Engineer: What surface does the binder cover on this target, the ANTAR domain-containing protein from Micrococcales?

Analyst: Two of its helices lie along a long target helix and reach a neighbouring helical patch, covering a mix of hydrophobic and charged side chains. All structures and binding outcomes here are computed, with no experiment behind them.

Engineer: The target sequence is: MGLCGSNTGALSDEDSAIGLALVDVATISLLHEQALRESTLVNDQLQRALNSRVLIEQAKAVIAQMNGVDMNEAFARLARYARPDHLNLREPSGKIVEGSLAL

The starting binder, a 91-residue miniprotein, is: SNESLKIQRKGFKKLLKINKKIDKLDSRVISGDKNSKAIEKAIDKIFKLQLRIKELLKEVAGSSDPKKIKKLEKRILKLIKRVNKLLAKFN

This is the structural model for those sequences.
């Protein structure tokens, strides 16, 4: 870009070609970096979603251990707690794991 | 490489869509669906498959061998097909 600005056609053409090549390389590098960032963001989204499922499994284990029940009954308790307000299981599971909710 | 990134992006998006379908199955369990025990068992199987798919996507990210990357992609697609079969039982 900053390589152009002369009225001499041959030198201006060569400077223009070099400038366009540098812009093309910079553009390709930026698009590659952007694609890498997008892949990282999607992976982070996925990790958060899977961590919610891990948390639910941990909560079931806590309920089972603390109450002497099997995992099926632990899940039933969690589902019954969530049922009246149609709660997502993540929030009560988090409270169970951290100890602020007992079922 | 660009091929590795494309496979990773596509795979991560598939796993997110699978998780949204699991969330719908969760809602059925919370509502007291008569199939709740079978649904819970399917969710457990699907989650284990999601973890395996995620590990294979991590291997794709760590590989520069195009032949290995293509083999990993085939394995990932096969596992996604298994997930879809499990999901189809409840829709």
């Amino acid at each position: 870009m900053g390589l152009c600005g002369s009225n001499t056609g041959a030198l201006s053409d060569e400077d223009s070609a070099i400038g366009l090549a540098l812009v093309d390389v910079a553009t390709i590098s930026l698009l590659h970096e952007q694609a890498l960032r997008e892949s990282t963001l999607v992976n982070d989204q996925l990790q958060r979603a899977l961590n919610s499922r891990v948390l639910i499994e941990q909560a079931k284990a806590v309920i089972a251990q603390m109450n002497g029940v099997d995992m099926n009954e632990a899940f039933a308790r969690l589902a019954r707690y969530a049922r009246p307000d149609h709660l997502n299981l993540r929030e009560p599971s988090g409270k169970i794991v951290e100890g602020s909710l007992a079922l | 490489s660009n091929e590795s990134l494309k496979i990773q992006r596509k795979g991560f998006k598939k796993l997110l869509k699978i998780n949204k379908k699991i969330d719908k199955l969760d809602s059925r369990v919370i509502s007291g669906d008569k199939n709740s025990k079978a649904i819970e068992k399917a969710i457990d199987k699907i989650f284990k498959l999601q973890l395996r798919i995620k590990e294979l996507l991590k291997e794709v990210a760590g590989s520069s061998d195009p032949k290995k990357i293509k083999k990993l992609e085939k394995r990932i697609l096969k596992l996604i097909k298994r997930v879809n079969k499990l999901l189809a039982k409840f829709n």

The first trial is Ser4Ala, in the binder's first helix, where the serine has no steady target contact. Would I regret ordering it?

Analyst: No, predicted binding improves, and this becomes the baseline. Ala4 makes no steady contact either. Elsewhere, binder Leu5, Arg9 and Lys54 gain packing on target Ala35, Val42 and Leu46 respectively, while binder Asp23 loses its salt bridge to target Arg53. Alanine favors helices, so the benefit may be indirect.

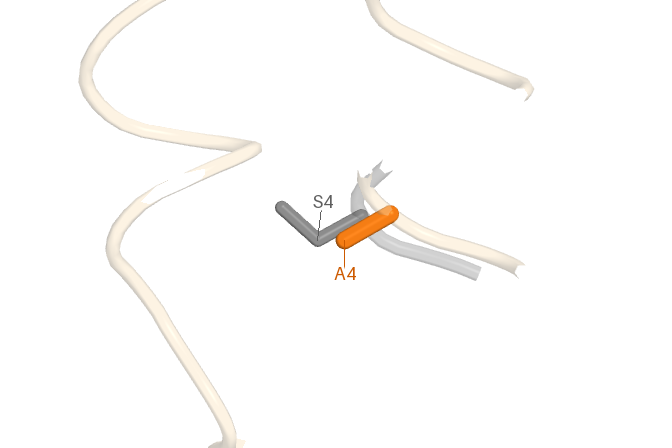
Ser4Ala, with the old side chain gray and the new one orange; target residues, blue in these close-ups, are too distant to appear here. Each close-up shows one of several predicted models, with close polar atoms joined by dashes; the text follows the consensus of the predictions, so the two can differ.

Engineer: Binder Arg9, in the same helix, packs on target Glu38 and Val42 and forms a salt bridge with Glu38. Predict the consequence of Arg9Pro for target engagement.

Analyst: Probably far weaker engagement, so the baseline stays. No reliable bound arrangement emerges. Proline lacks the backbone NH that a helix needs and likely distorts this stretch.

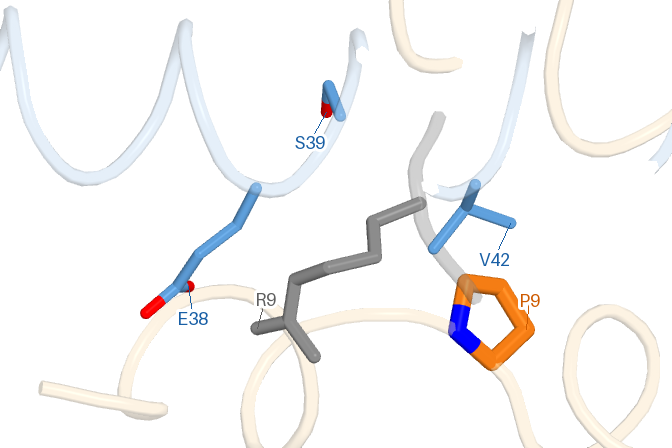
Arg9Pro laid onto the baseline's pose, beside target Glu38, Ser39 and Val42.

Engineer: Lys37, in the binder's second helix, rests against target Asn72. Is Lys37Asn bad news for binding?

Analyst: It's neutral news in the prediction, and the edit isn't kept. The shorter asparagine has no steady target contact, suggesting that the lysine's contributes little.

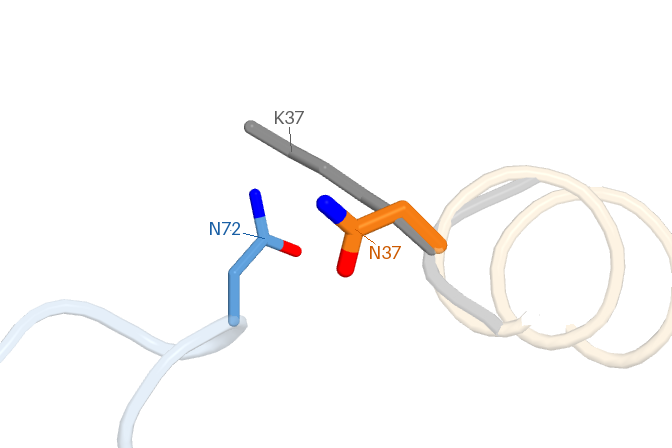
Lys37Asn with target Asn72.

Engineer: Phe12, in the binder's first helix, packs on target Val42, Asn43 and Leu46. Is Phe12Tyr an order I'd regret?

Analyst: Not really; predicted binding is about unchanged, and Phe12 stays. Tyrosine covers the same residues, with no apparent benefit from its hydroxyl.

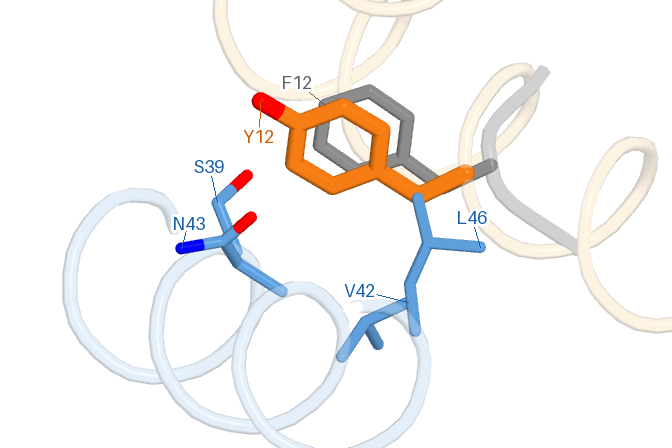
Phe12Tyr among target Ser39, Val42, Asn43 and Leu46.

Engineer: What do you predict for Phe12Trp, replacing that same ring against target Val42, Asn43 and Leu46?

Analyst: Probably weaker engagement, so it's dropped. Tryptophan keeps those partners and adds target Ser39, but other contacts shift. Binder Leu5 trades target Leu36 for His32, binder Leu16 replaces Arg9 on target Val42, and binder Val29 loses a backbone hydrogen bond to target Arg83. The larger ring may nudge the helix out of position.

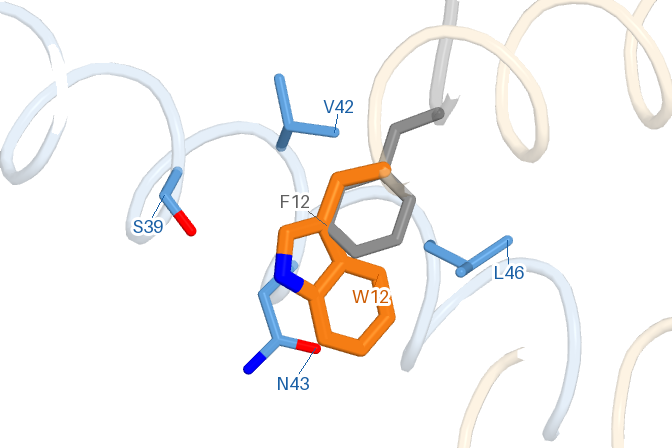
Phe12Trp among target Ser39, Val42, Asn43 and Leu46.

Engineer: Ser31, at the far end of the binder's first helix, only grazes target Arg83. Does Ser31Asp spell trouble for binding?

Analyst: No, the computed result is about level, and the baseline stands. Aspartate also just brushes Arg83, forming no salt bridge despite the opposite charge.

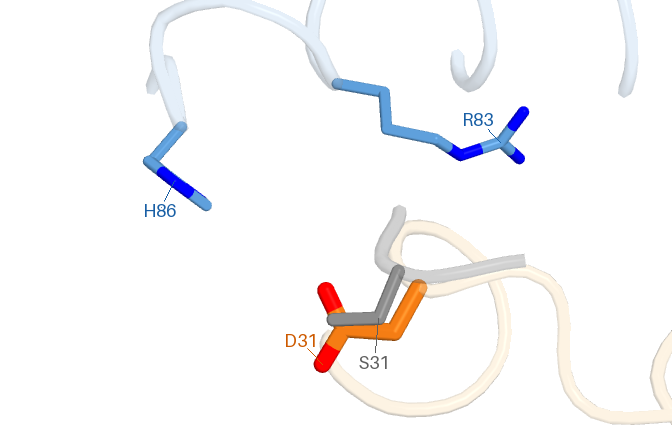
Ser31Asp near target Arg83 and His86.

Engineer: Ile22, in the binder's first helix, makes marginal contact with target Arg53. Would I be sorry to order Ile22Leu?

Analyst: No, binding is predicted to improve, giving a new baseline. Leucine's own contact is also marginal, but binder Asp23 regains its salt bridge to Arg53. That may help, though the local contacts don't fully explain the gain.

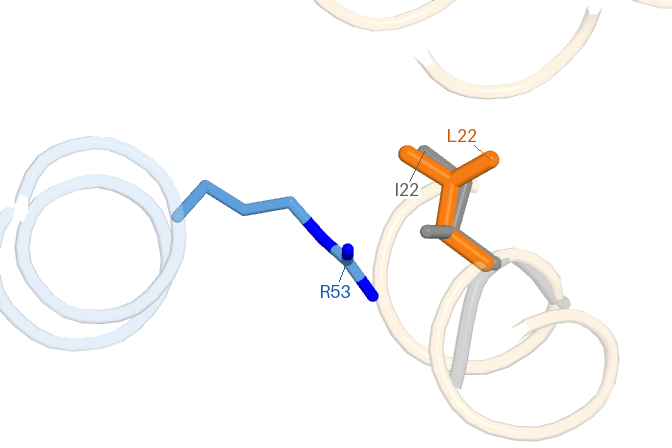
Ile22Leu beside target Arg53.

Engineer: Next is Leu5Ile + Phe12Ala + Ser31Ala + Glu40Gly. Binder Leu5 packs on target Ala35 and Leu36, and Phe12 on Val42, Asn43 and Leu46. Ser31 skims target Arg83 and His86. Glu40, in the second helix, pairs with target Lys60 and leans on Phe75. What happens to engagement?

Analyst: It probably strengthens, and all four edits join the baseline. Ile5 keeps leucine's partners, while Ala12 only brushes the ring's former neighbours, Ala31 grazes target Arg83, and Gly40 skims Asn72 and Phe75. Binder Lys41 and Ile43 now pack on target Asn72 and Phe75 respectively. Binder Arg9 loses its packing, and Phe47 leaves target Leu50. Smaller side chains may let the helices settle differently, but no single edit can take the credit.

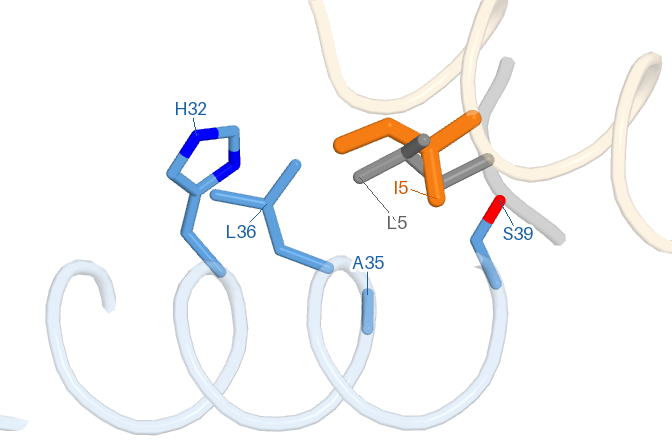
Leu5Ile with target His32, Ala35, Leu36 and Ser39.

Engineer: Take Lys13Leu + Leu22Ala + Asp26Pro + Phe47Asp. Binder Lys13 lies on target Val42, and Leu22 now packs on Arg53. Asp26 forms a salt bridge with Arg53 and touches target Leu89. Phe47, in the second helix, covers target Arg53, Val54 and Glu57. Is this bad news for binding?

Analyst: Yes, predicted binding suffers badly, with no dependable pose, and the set is discarded. Proline could disrupt the helix while removing a salt bridge, and Asp47 would replace a packing ring with negative charge near target Glu57. Either is plausible, but the trial doesn't separate the edits.

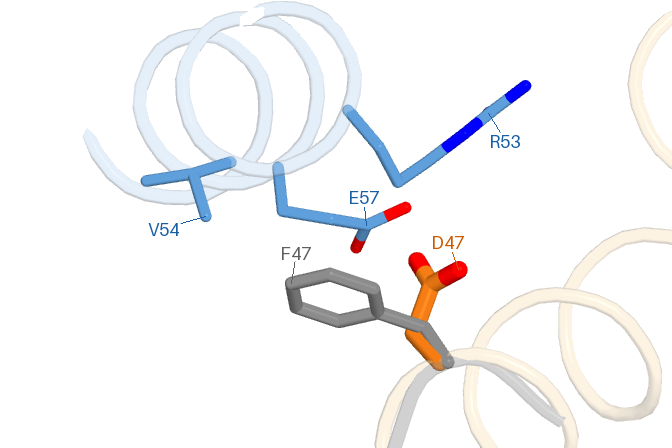
Phe47Asp laid onto the baseline's pose, with target Arg53, Val54 and Glu57.

Engineer: Now Leu15Trp + Leu16Tyr + Ile30Phe + Gly40Tyr. Both binder leucines pack on target Leu46, and Leu16 also on Gln45. Ile30 sits against target Ala79, Ala82, Arg83 and Leu89, with a backbone hydrogen bond to Arg83. Gly40 skims target Asn72 and Phe75. Would I regret this order?

Analyst: Probably; modelled binding is far worse, and none of it is kept. No convincing complex is found. Every edit adds a bulky ring, so crowding is likely, though I can't say where.

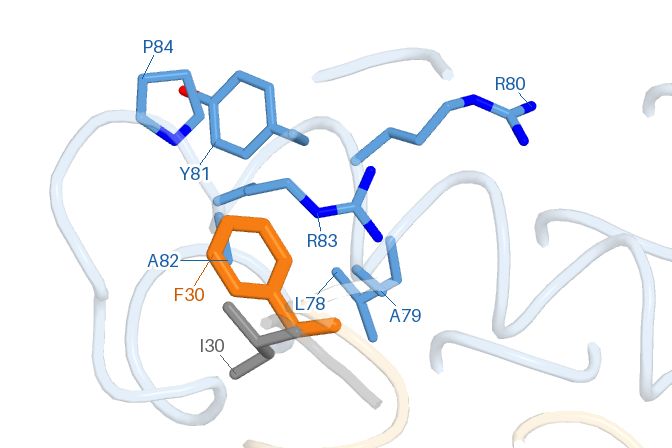
Ile30Phe laid onto the baseline's pose, near target residues including Ala79, Ala82 and Arg83.

Engineer: Binder Arg9 now only brushes target Ala35, Glu38, Ser39 and Val42. Predict the effect of Arg9Trp on engagement.

Analyst: Probably no change, so Arg9 stays. Tryptophan packs on Glu38 and Val42, while binder Gln8 loses a hydrogen bond to target Ser39. Arginine seems dispensable in this baseline, which fits proline's problem being the backbone.

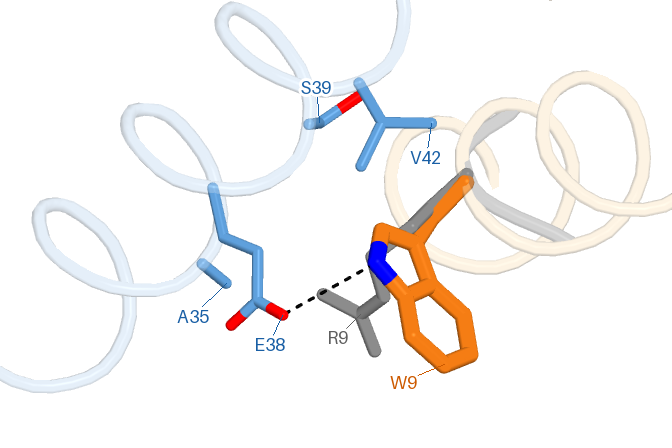
Arg9Trp beside target Ala35, Glu38, Ser39 and Val42.

Engineer: Consider Ala12Arg + Asp26Tyr + Lys37Gln + Phe47Gly. Binder Ala12 lightly touches target Val42, Asn43 and Leu46, and Lys37 grazes Asn72. Asp26 pairs with target Arg53 and contacts Leu89, while Phe47 covers Arg53, Val54 and Glu57. Is that bad for binding?

Analyst: Yes, predicted binding falls sharply, and the baseline holds. Arg12 hydrogen-bonds to target Ser39 and packs on Leu46, Tyr26 packs on target Arg53, Ile56, Phe75 and Leu89, and Gln37 still grazes Asn72. Gly47 has no steady contact. Binder Lys13 gains a salt bridge to target Glu38, but Ile5 and Gln8 lose their grip near Leu36 and Ser39. Losing the Phe47 ring and Asp26 charge may outweigh the additions, though neither is tested alone.

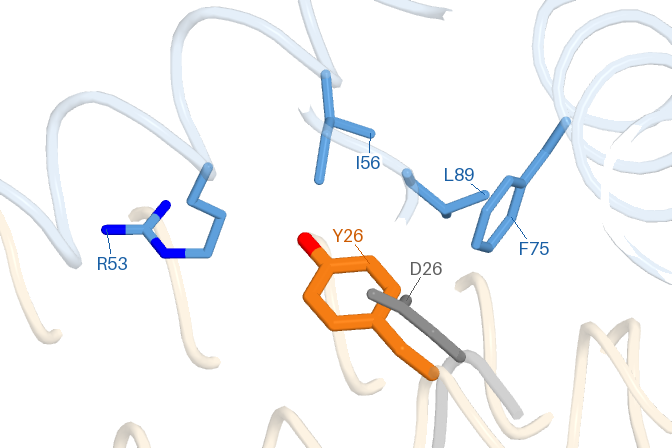
Asp26Tyr among target Arg53, Ile56, Phe75 and Leu89.

Engineer: Binder Leu22 rests on target Arg53. Is Leu22Val something I'd regret ordering?

Analyst: Not really; expected binding is about the same, and leucine remains. Valine also packs on Arg53, while binder Lys41 slips off target Asn72. Since valine is branched much like isoleucine, branching hardly explains leucine's earlier advantage.

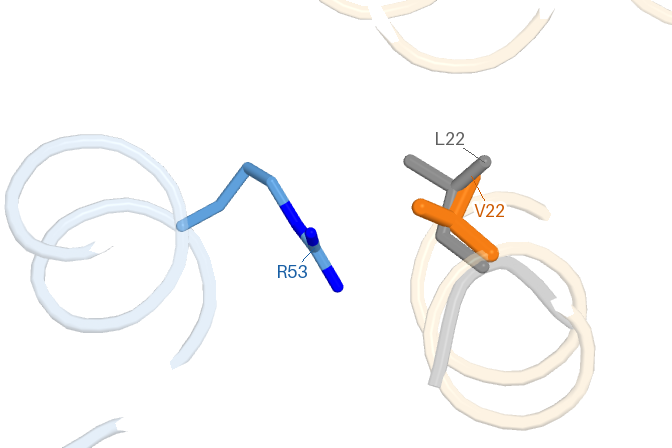
Leu22Val beside target Arg53.

Engineer: Binder Ile30 nestles against target Ala79, Ala82, Arg83 and Leu89, its backbone hydrogen-bonded to Arg83. What would Ile30Gln do to engagement?

Analyst: Probably weaken it greatly, so Ile30 stays. Glutamine retains the Ala82 and Arg83 contacts and adds hydrogen bonds to the backbone of target Ala82 and Leu87. However, packing on Ala79 and Leu89 disappears, and binder Lys41 leaves target Asn72. Polar bonds apparently can't replace the hydrophobic fit here.

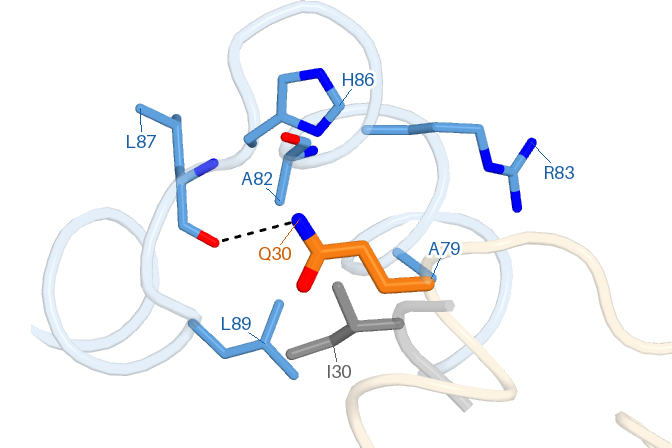
Ile30Gln among target Ala79, Ala82, Arg83, Leu87 and Leu89.

Engineer: Binder Ile5 packs on target Ala35 and Leu36. Is Ile5Met bad news for binding?

Analyst: No, it's predicted to be neutral, and isn't adopted. Methionine keeps only Leu36, and binder Gln8 and Lys54 lose hydrogen bonds to target Ser39 and Gln47 respectively. This end seems to accommodate different hydrophobic shapes.

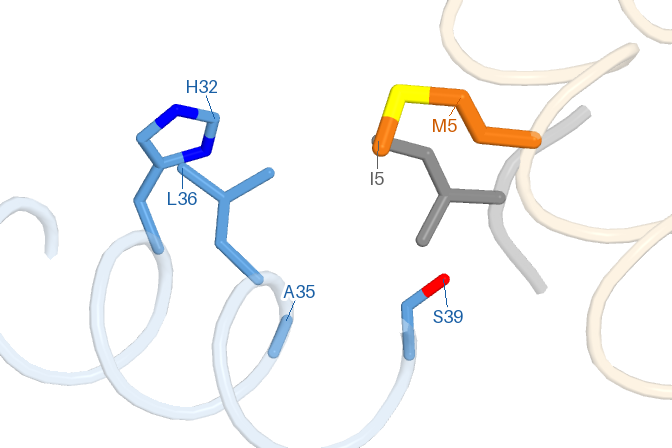
Ile5Met with target His32, Ala35, Leu36 and Ser39.

Engineer: Binder Lys13 lies against target Val42. Would I regret ordering Lys13Arg?

Analyst: Not really; computed binding hardly moves, and lysine stays. Arginine keeps the charge but only skims Val42, suggesting that close packing here matters little.

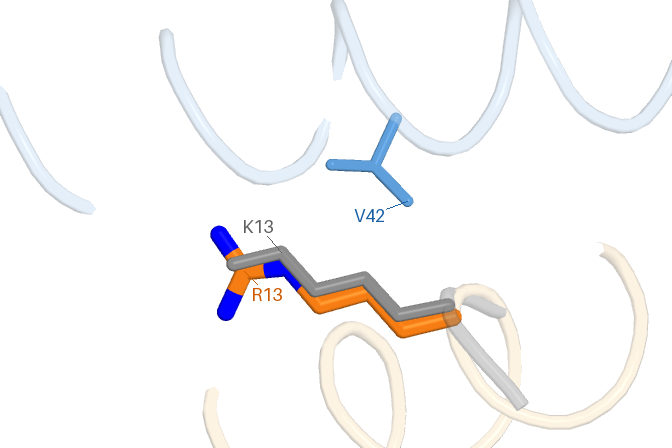
Lys13Arg beside target Val42.

Engineer: Which design comes out best overall?

Analyst: The one carrying Ser4Ala + Leu5Ile + Phe12Ala + Ile22Leu + Ser31Ala + Glu40Gly. It has a confidently modelled interface and far better predicted binding than the start.

Its sequence is: SNEAIKIQRKGAKKLLKINKKLDKLDSRVIAGDKNSKAIGKAIDKIFKLQLRIKELLKEVAGSSDPKKIKKLEKRILKLIKRVNKLLAKFN

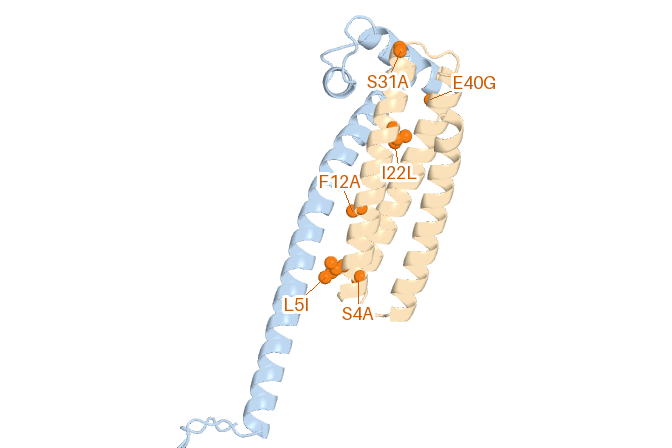
The final complex, with the target pale blue, the binder pale orange and side chains that differ from the start as orange spheres.

Engineer: So what does this target want from a binder?

Analyst: The predictions favor a hydrophobic side chain like isoleucine at binder position 30, against target Ala79, Ala82, Arg83 and Leu89. That is the clearest side-chain preference from a single edit. They also favor keeping the arrangement around target Arg53, with salt bridges from binder Asp23 and Asp26 and packing from Leu22 and Phe47, though the evidence for Asp26 and Phe47 comes from combined edits.

The best model adds hydrophobic packing from binder Ile5 on target Ala35 and Leu36, Leu15 and Leu16 on target Leu46, and Val29 and Ile43 on target Phe75. Binder Asp44 pairs with target Lys60. Small residues suit positions 12, 31 and 40 as part of a group, alanine helps at 4, and positions 9, 13 and 37 accept some substitution.

The predictions argue against proline within the first helix, tryptophan at 12, polar glutamine at 30, and adding several bulky rings at once. Extra contacts alone don't ensure better predicted binding.